A binder for the POU-specific domain of human pituitary-specific positive transcription factor 1 faces a chemically mixed surface. Charged side chains and serine and threonine hydroxyls lie among a few nonpolar groups, and every polar group that is covered needs a partner to replace the water it loses.

Target sequence: MDSPEIRELEKFANEFKVRRIKLGYTQTNVGEALAAVHGSEFSQTTICRFENLQLSFKNACKLKAILSKWLEEAE

Starting minibinder, 73 residues: SEETVKKIKKIIKIILKELVKEYKKNRSNESDQDMIPRFDKFIMMLFPLFIEDDDEFKLDAFIEKEAKKLLNQ

Structure prediction before any mutation:
């Protein structure tokens, strides 16, 4: 199923990866930053699975919102 | 549920012990940081119907924590 939400998620995941690397942050850096604010369930694995579109749709959308805010604050 | 998550975690520990054992036996240029998400992917693919969305992040974190522990032994 190719919904607009899925396409937006794919686009954001690719853009996030590029932007994270340009800002000099590793997946571990981002995972640790999220763990400090949102809870210890967040880690490098969280970011890796998000960037590779391996999370459930519900959780990918939740993380997209969190990471979008994180990017705004990091820039 | 919490009871279901506890049972899944016990199974995950067993699987991780074997995955780490094989990884250590066949280590090459791969780093622990690269391998941990691969262990997670394998495990999460085995149990898609048993893992609730609300438990996904918790299980990801658990797998990473346990894999790091086993890799440091």
């Amino acid at each position: 199923m190719d919904s607009p939400e899925i396409r937006e998620l794919e686009k954001f995941a690719n853009e996030f990866k590029v932007r994270r690397i340009k800002l000099g942050y590793t997946q571990t850096n981002v995972g640790e930053a999220l763990a400090a604010v949102h809870g210890s369930e967040f880690s490098q694995t969280t970011i890796c699975r998000f960037e590779n579109l391996q999370l459930s749709f519900k959780n990918a959308c939740k993380l997209k919102a969190i990471l979008s805010k994180w990017l705004e604050e990091a820039e | 549920s919490e009871e279901t998550v506890k049972k899944i975690k016990k199974i995950i520990k067993i699987i991780l012990k074997e995955l780490v054992k094989e990884y250590k036996k066949n280590r090459s240029n791969e780093s622990d940081q690269d391998m941990i998400p691969r262990f997670d992917k394998f495990i999460m693919m085995l149990f898609p119907l048993f893992i609730e969305d609300d438990d996904e992040f918790k299980l990801d974190a658990f797998i990473e924590k346990e894999a790091k522990k086993l890799l440091n032994q």

The binder initially met the target through its second and third helices. Each mutant was made from the best design so far and compared with it. All structures and effects on binding were computational predictions, not measurements.

## Asp40→Asn

With Asp40→Asn in binder helix 2, the target was predicted to be engaged less well than by the starting design. The aspartate had rested against target Thr45 and formed a salt bridge with target Arg49. Asparagine is similar in size but neutral, which suggests that the charge mattered. The mutant could not be placed reliably on the target and was dropped.

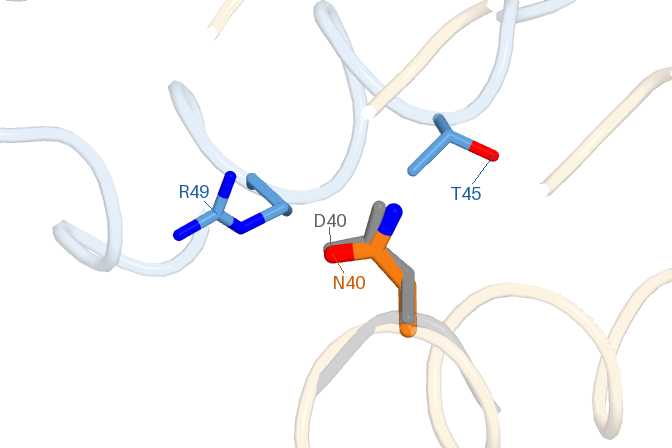
Asp40→Asn near Thr45 and Arg49, with the old side chain gray, the new one orange and target residues blue. Dashes in these pictures mark polar contacts in a single prediction; some don't hold up in repeat predictions, and the text doesn't count them.

## Ile36→Thr

Predicted affinity fell after Ile36→Thr in helix 2, and isoleucine stayed. It had only grazed target Thr45, and the mutant had no dependable bound arrangement, so the contacts explain little. A smaller, polar side chain may have supported the binder's own fold less well.

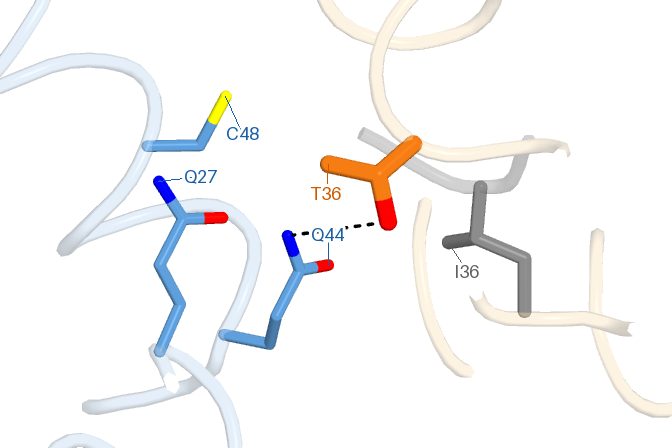
Ile36→Thr, with the old binder laid onto the new pose, near target Gln27, Gln44 and Cys48.

## Asp54→Arg

Binding after Asp54→Arg in helix 3 was, by prediction, greatly reduced. The aspartate had formed a salt bridge with target Lys58, and reversing its charge probably turned attraction into repulsion. No trustworthy complex emerged, and the change was discarded.

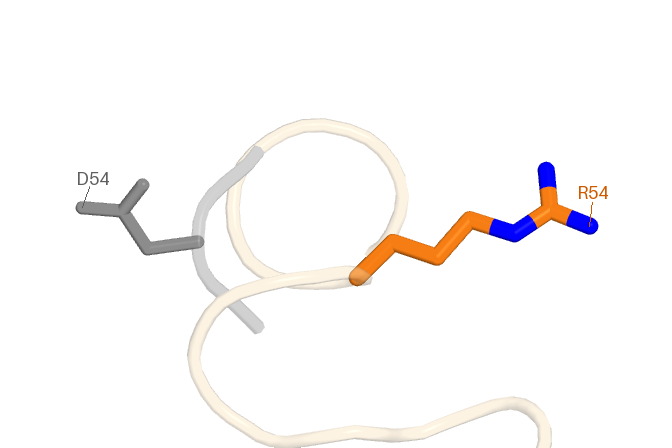
Asp54→Arg, with the old binder laid onto the new pose and no target residue close enough to draw.

## Glu2→Lys

Introducing Glu2→Lys in helix 1 was expected to leave binding about the same. Neither side chain made steady contact with the target, which probably explains why this charge reversal was tolerated. Elsewhere, binder Gln33 and Glu64 gained contacts with target Gln44, while binder Met44 lost its packing against target Arg49. The change was not kept.

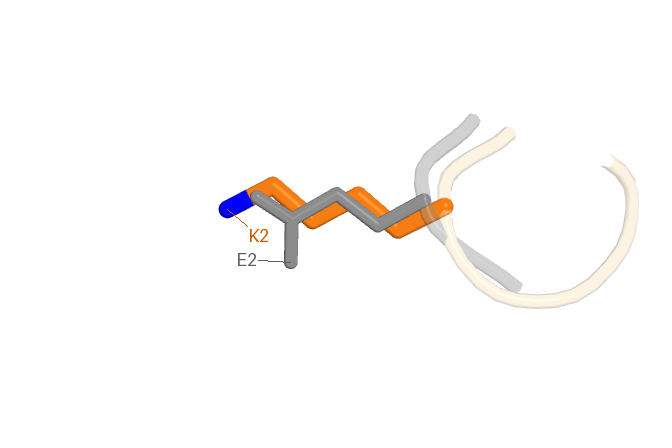
Glu2→Lys, with no target residue near enough to show.

## Asp40→Gln

With Asp40→Gln in place, modelled engagement was far worse than for the starting design, and aspartate stayed. The mutant's position on the target was uncertain. Like asparagine, glutamine cannot form a salt bridge with target Arg49, and its extra length may also have fitted poorly beside target Thr45.

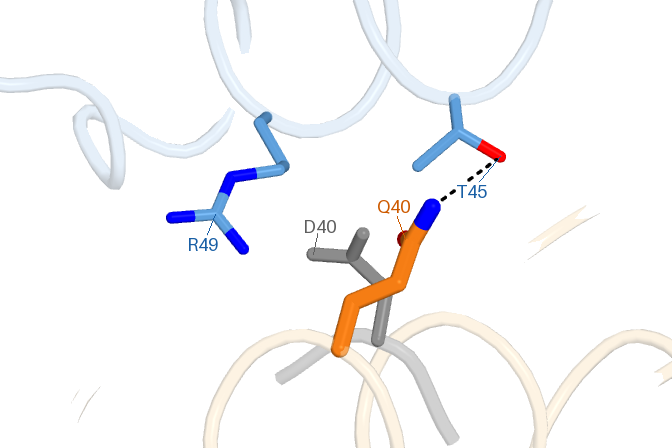
Asp40→Gln beside target Thr45 and Arg49.

## Lys58→Met

Predicted affinity improved after Lys58→Met in binder helix 3, and this mutant became the best design so far. Both side chains merely brushed target Glu41. Binder Asp60 gained a hydrogen bond to target Thr46, but binder Met44, Asp53 and Glu64 lost interactions with target Arg49, Ser56 and Ser43, respectively. These shifts do not clearly explain the gain. Removing a positive charge may have suited a site bearing arginine and lysine.

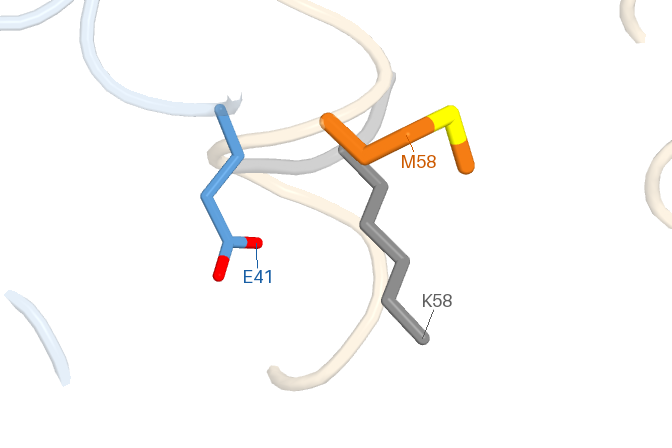
Binder Lys58→Met near target Glu41.

## Gln33→Phe

Binding after Gln33→Phe in helix 2 appeared weaker in the prediction, so glutamine stayed. In the best design so far, it lay at the fringe of target Thr28 and Gln44. Phenylalanine packed against that Gln44, and binder Met58 settled against target Glu41. Added contact thus brought no benefit, perhaps because the ring covered a polar surface without offering a hydrogen-bond partner.

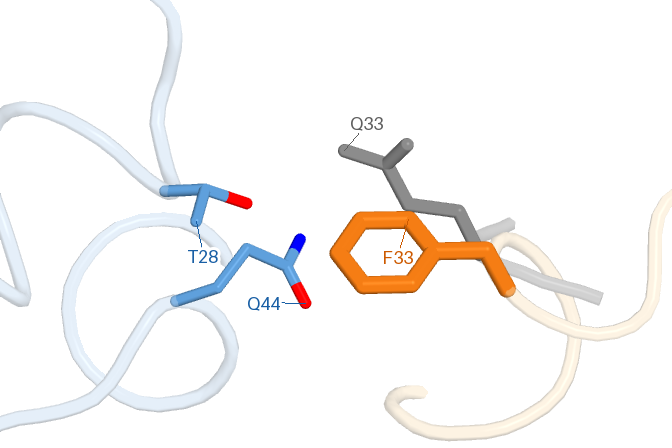
Gln33→Phe near target Thr28 and Gln44.

## Gln33→Trp

Introducing Gln33→Trp was predicted to lower binding, and it was not kept. Tryptophan only skimmed target Gln44, although binder Glu56 gained packing against target Arg49. Together, the two aromatic mutants suggest that this polar edge suits a flexible amide better than a bulky ring.

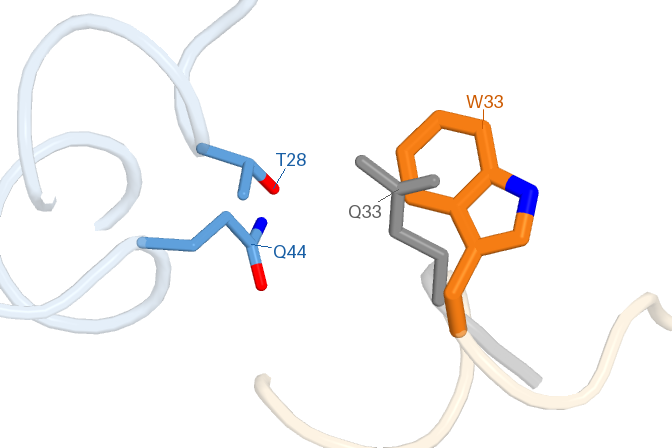
Gln33→Trp near target Thr28 and Gln44.

## Glu56→Met

With Glu56→Met in helix 3, the target was predicted to be engaged far less well than by the best design so far. On the target, the glutamate had formed a salt bridge with Arg49, packed against Leu55, and hydrogen-bonded to Asn59 and to both the side chain and backbone of Ser56. Methionine could plausibly replace the packing but not this polar network. It gave no convincing bound structure and was rejected.

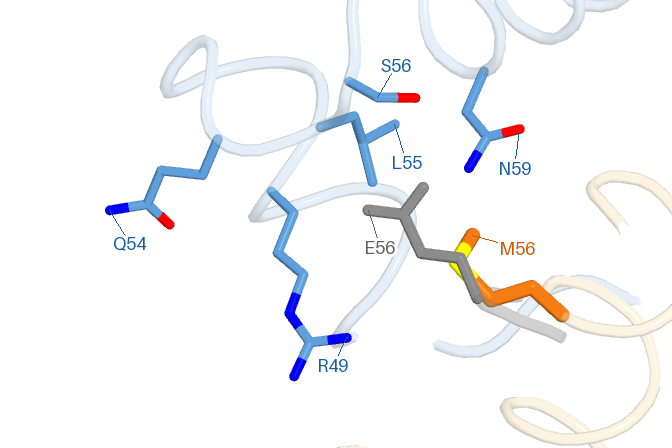
Glu56→Met among target Arg49, Gln54, Leu55, Ser56 and Asn59.

## Met44→Leu

Computed affinity was essentially unchanged after Met44→Leu in helix 2, so methionine remained. Either side chain made only glancing contact with target Arg49, suggesting a peripheral position. New contacts elsewhere, including a salt bridge from binder Asp54 to target Lys62, brought no evident advantage.

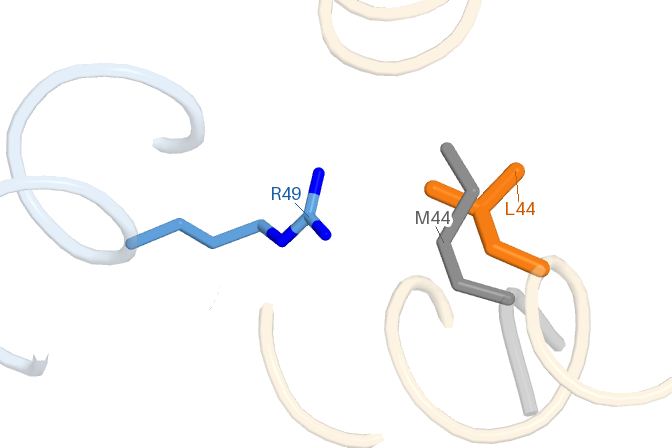
Met44→Leu near target Arg49.

## Glu56→Ser

Binding after Glu56→Ser was, as modelled, reduced, and glutamate was retained. Serine hydrogen-bonded to target Arg49 but lost the salt bridge and the contacts with target Leu55, Ser56 and Asn59. Binder Asp53 picked up a hydrogen bond to target Ser56, and binder Lys41 packed against target Gln54. This partial replacement may explain why serine cost less than methionine.

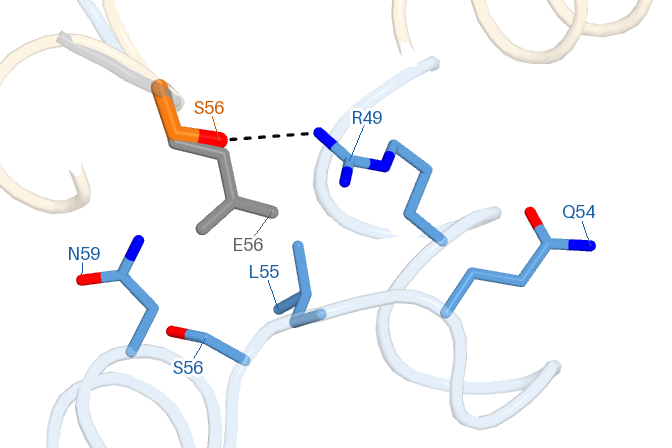
Glu56→Ser among target Arg49, Gln54, Leu55, Ser56 and Asn59.

## Phe57→Leu

Introducing Phe57→Leu in helix 3 was predicted to raise binding, and it was carried forward with Met58. Leucine kept the ring's contacts with target Glu41, Phe42, Leu55 and Asn59, giving up Thr46. Binder Asp53 and Glu56 gained packing against target Lys58 and Ser56, respectively. Binder Glu64 recovered its hydrogen bond to target Ser43, while binder Asp60 lost its bond to target Thr46. A smaller hydrophobic group may have let the helix seat more comfortably.

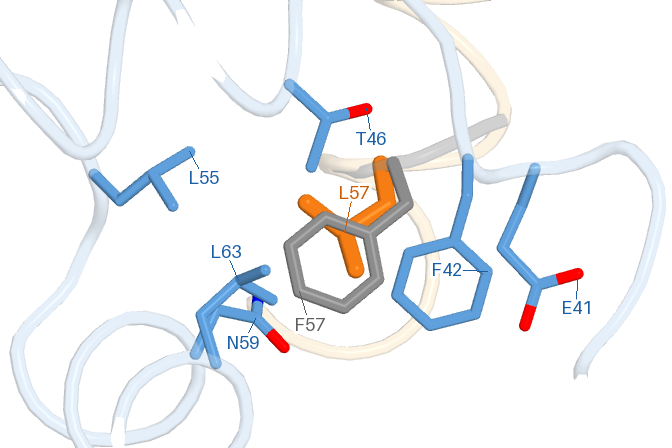
Phe57→Leu among target Glu41, Phe42, Thr46, Leu55, Asn59 and Leu63.

## Leu57→Ser

With Leu57→Ser in place, predicted engagement was far worse than for the best design so far, and leucine stayed. No reliable binding geometry was found. Small, polar serine probably could not cover target Phe42 and Leu55 as leucine and phenylalanine had, so a smaller residue seemed useful only while enough nonpolar bulk remained.

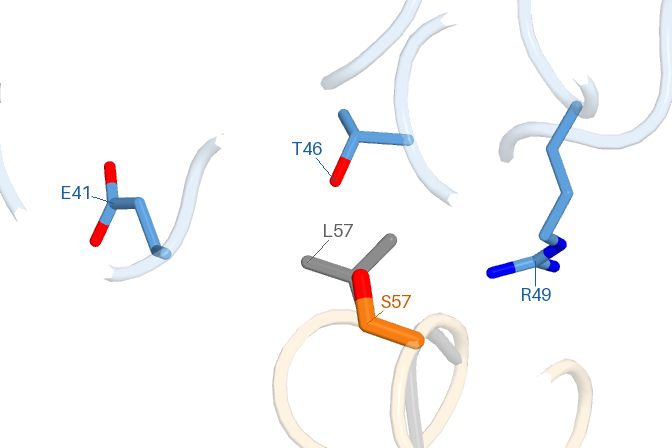
Leu57→Ser, with the old binder laid onto the new pose, near target Glu41, Thr46 and Arg49.

## Asp40→Asn in a new background

Predicted affinity fell after Asp40→Asn, now made alongside Met58 and Leu57, and the change was again dropped. This time the complex could be interpreted: asparagine made only marginal contact with target Thr45 and Arg49, and the salt bridge was gone. Binder Pro37 and Asp53 also lost their packing against target Cys48 and Lys58, respectively. This strengthened the inference that position 40 needs its charge.

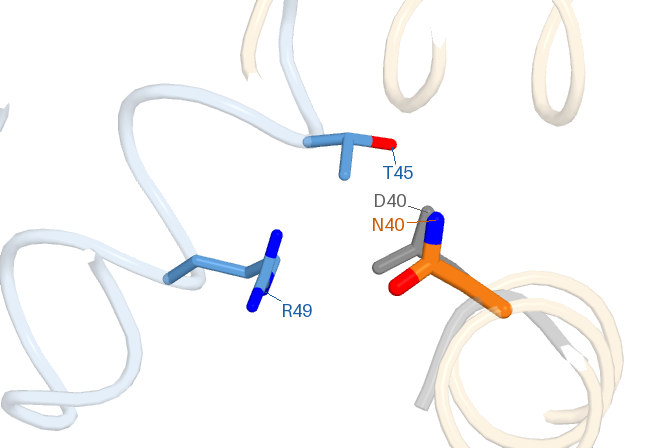
Asp40→Asn beside target Thr45 and Arg49.

## Pro37→Leu

Binding after Pro37→Leu in helix 2 appeared stronger in the prediction, and the change was kept. Proline had packed against target Cys48, whereas leucine reached target Thr45 as well. Binder Asp40 and Glu56 gave up packing against target Thr45 and Ser56, respectively. Broader nonpolar coverage may explain the gain, as may restoring the backbone NH that proline lacks for helical hydrogen bonding.

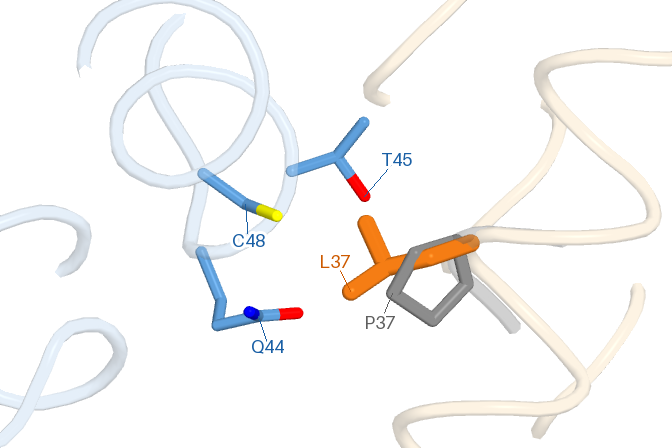
Pro37→Leu near target Gln44, Thr45 and Cys48.

## Asp54→Glu

Introducing Asp54→Glu was expected to leave binding much as it was, and it was not adopted. The longer acid preserved the salt bridge with target Lys58, and added contacts from binder Gln33, Asp40 and Met44 made no clear difference. Set beside the arginine mutant, this suggests that charge mattered more than length here.

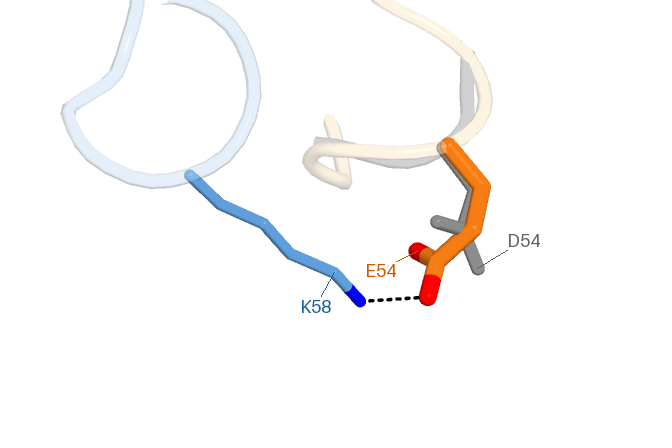
Asp54→Glu beside target Lys58.

## Glu64→Ser

With Glu64→Ser in helix 3, modelled engagement was worse than for the best design so far, and glutamate stayed. It had hydrogen-bonded to target Ser43 and to the side chain and backbone of target Thr45. Serine scarcely reached Thr45 and was probably too short to substitute. Among other shifts, binder Leu57 and Ala61 lost their packing against target Glu41.

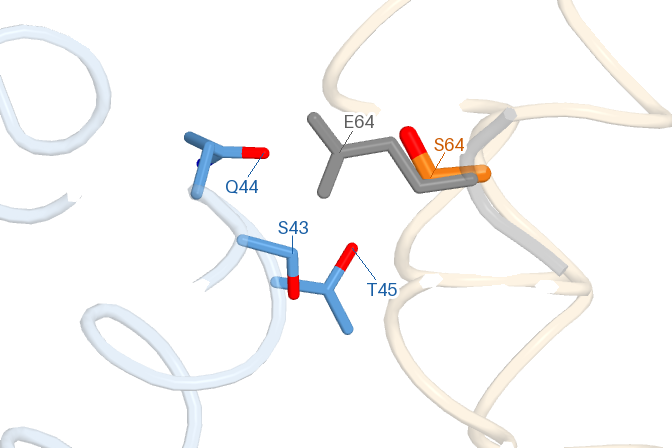
Glu64→Ser near target Ser43, Gln44 and Thr45.

## What the target favors

The best design overall combined Lys58→Met, Phe57→Leu and Pro37→Leu. Its predicted binding was far better than that of the starting design, and its interface was modelled with moderate confidence.

Final sequence: SEETVKKIKKIIKIILKELVKEYKKNRSNESDQDMILRFDKFIMMLFPLFIEDDDELMLDAFIEKEAKKLLNQ

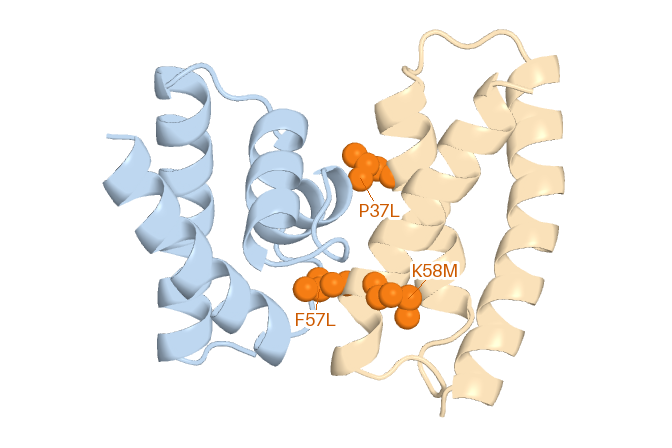
The final complex, with the target pale blue, the binder pale orange and side chains that differ from the start as orange spheres.

The predictions favor acidic binder residues facing the target's basic and hydrogen-bonding groups: Asp40 and Glu56 at target Arg49, either acid at position 54 for target Lys58, and Glu64 at target Ser43 and Thr45. Binder Asp60 also paired with target Arg49 but was never varied. For packing, they favor binder Leu57 against target Phe42 and Leu55, and binder Leu37 against target Thr45 and Cys48. Methionine is preferred to lysine at binder position 58, for uncertain reasons.

They disfavor neutralizing or reversing the tested interface acids, placing small polar residues at binder positions 36 or 57, and adding aromatic bulk at binder position 33.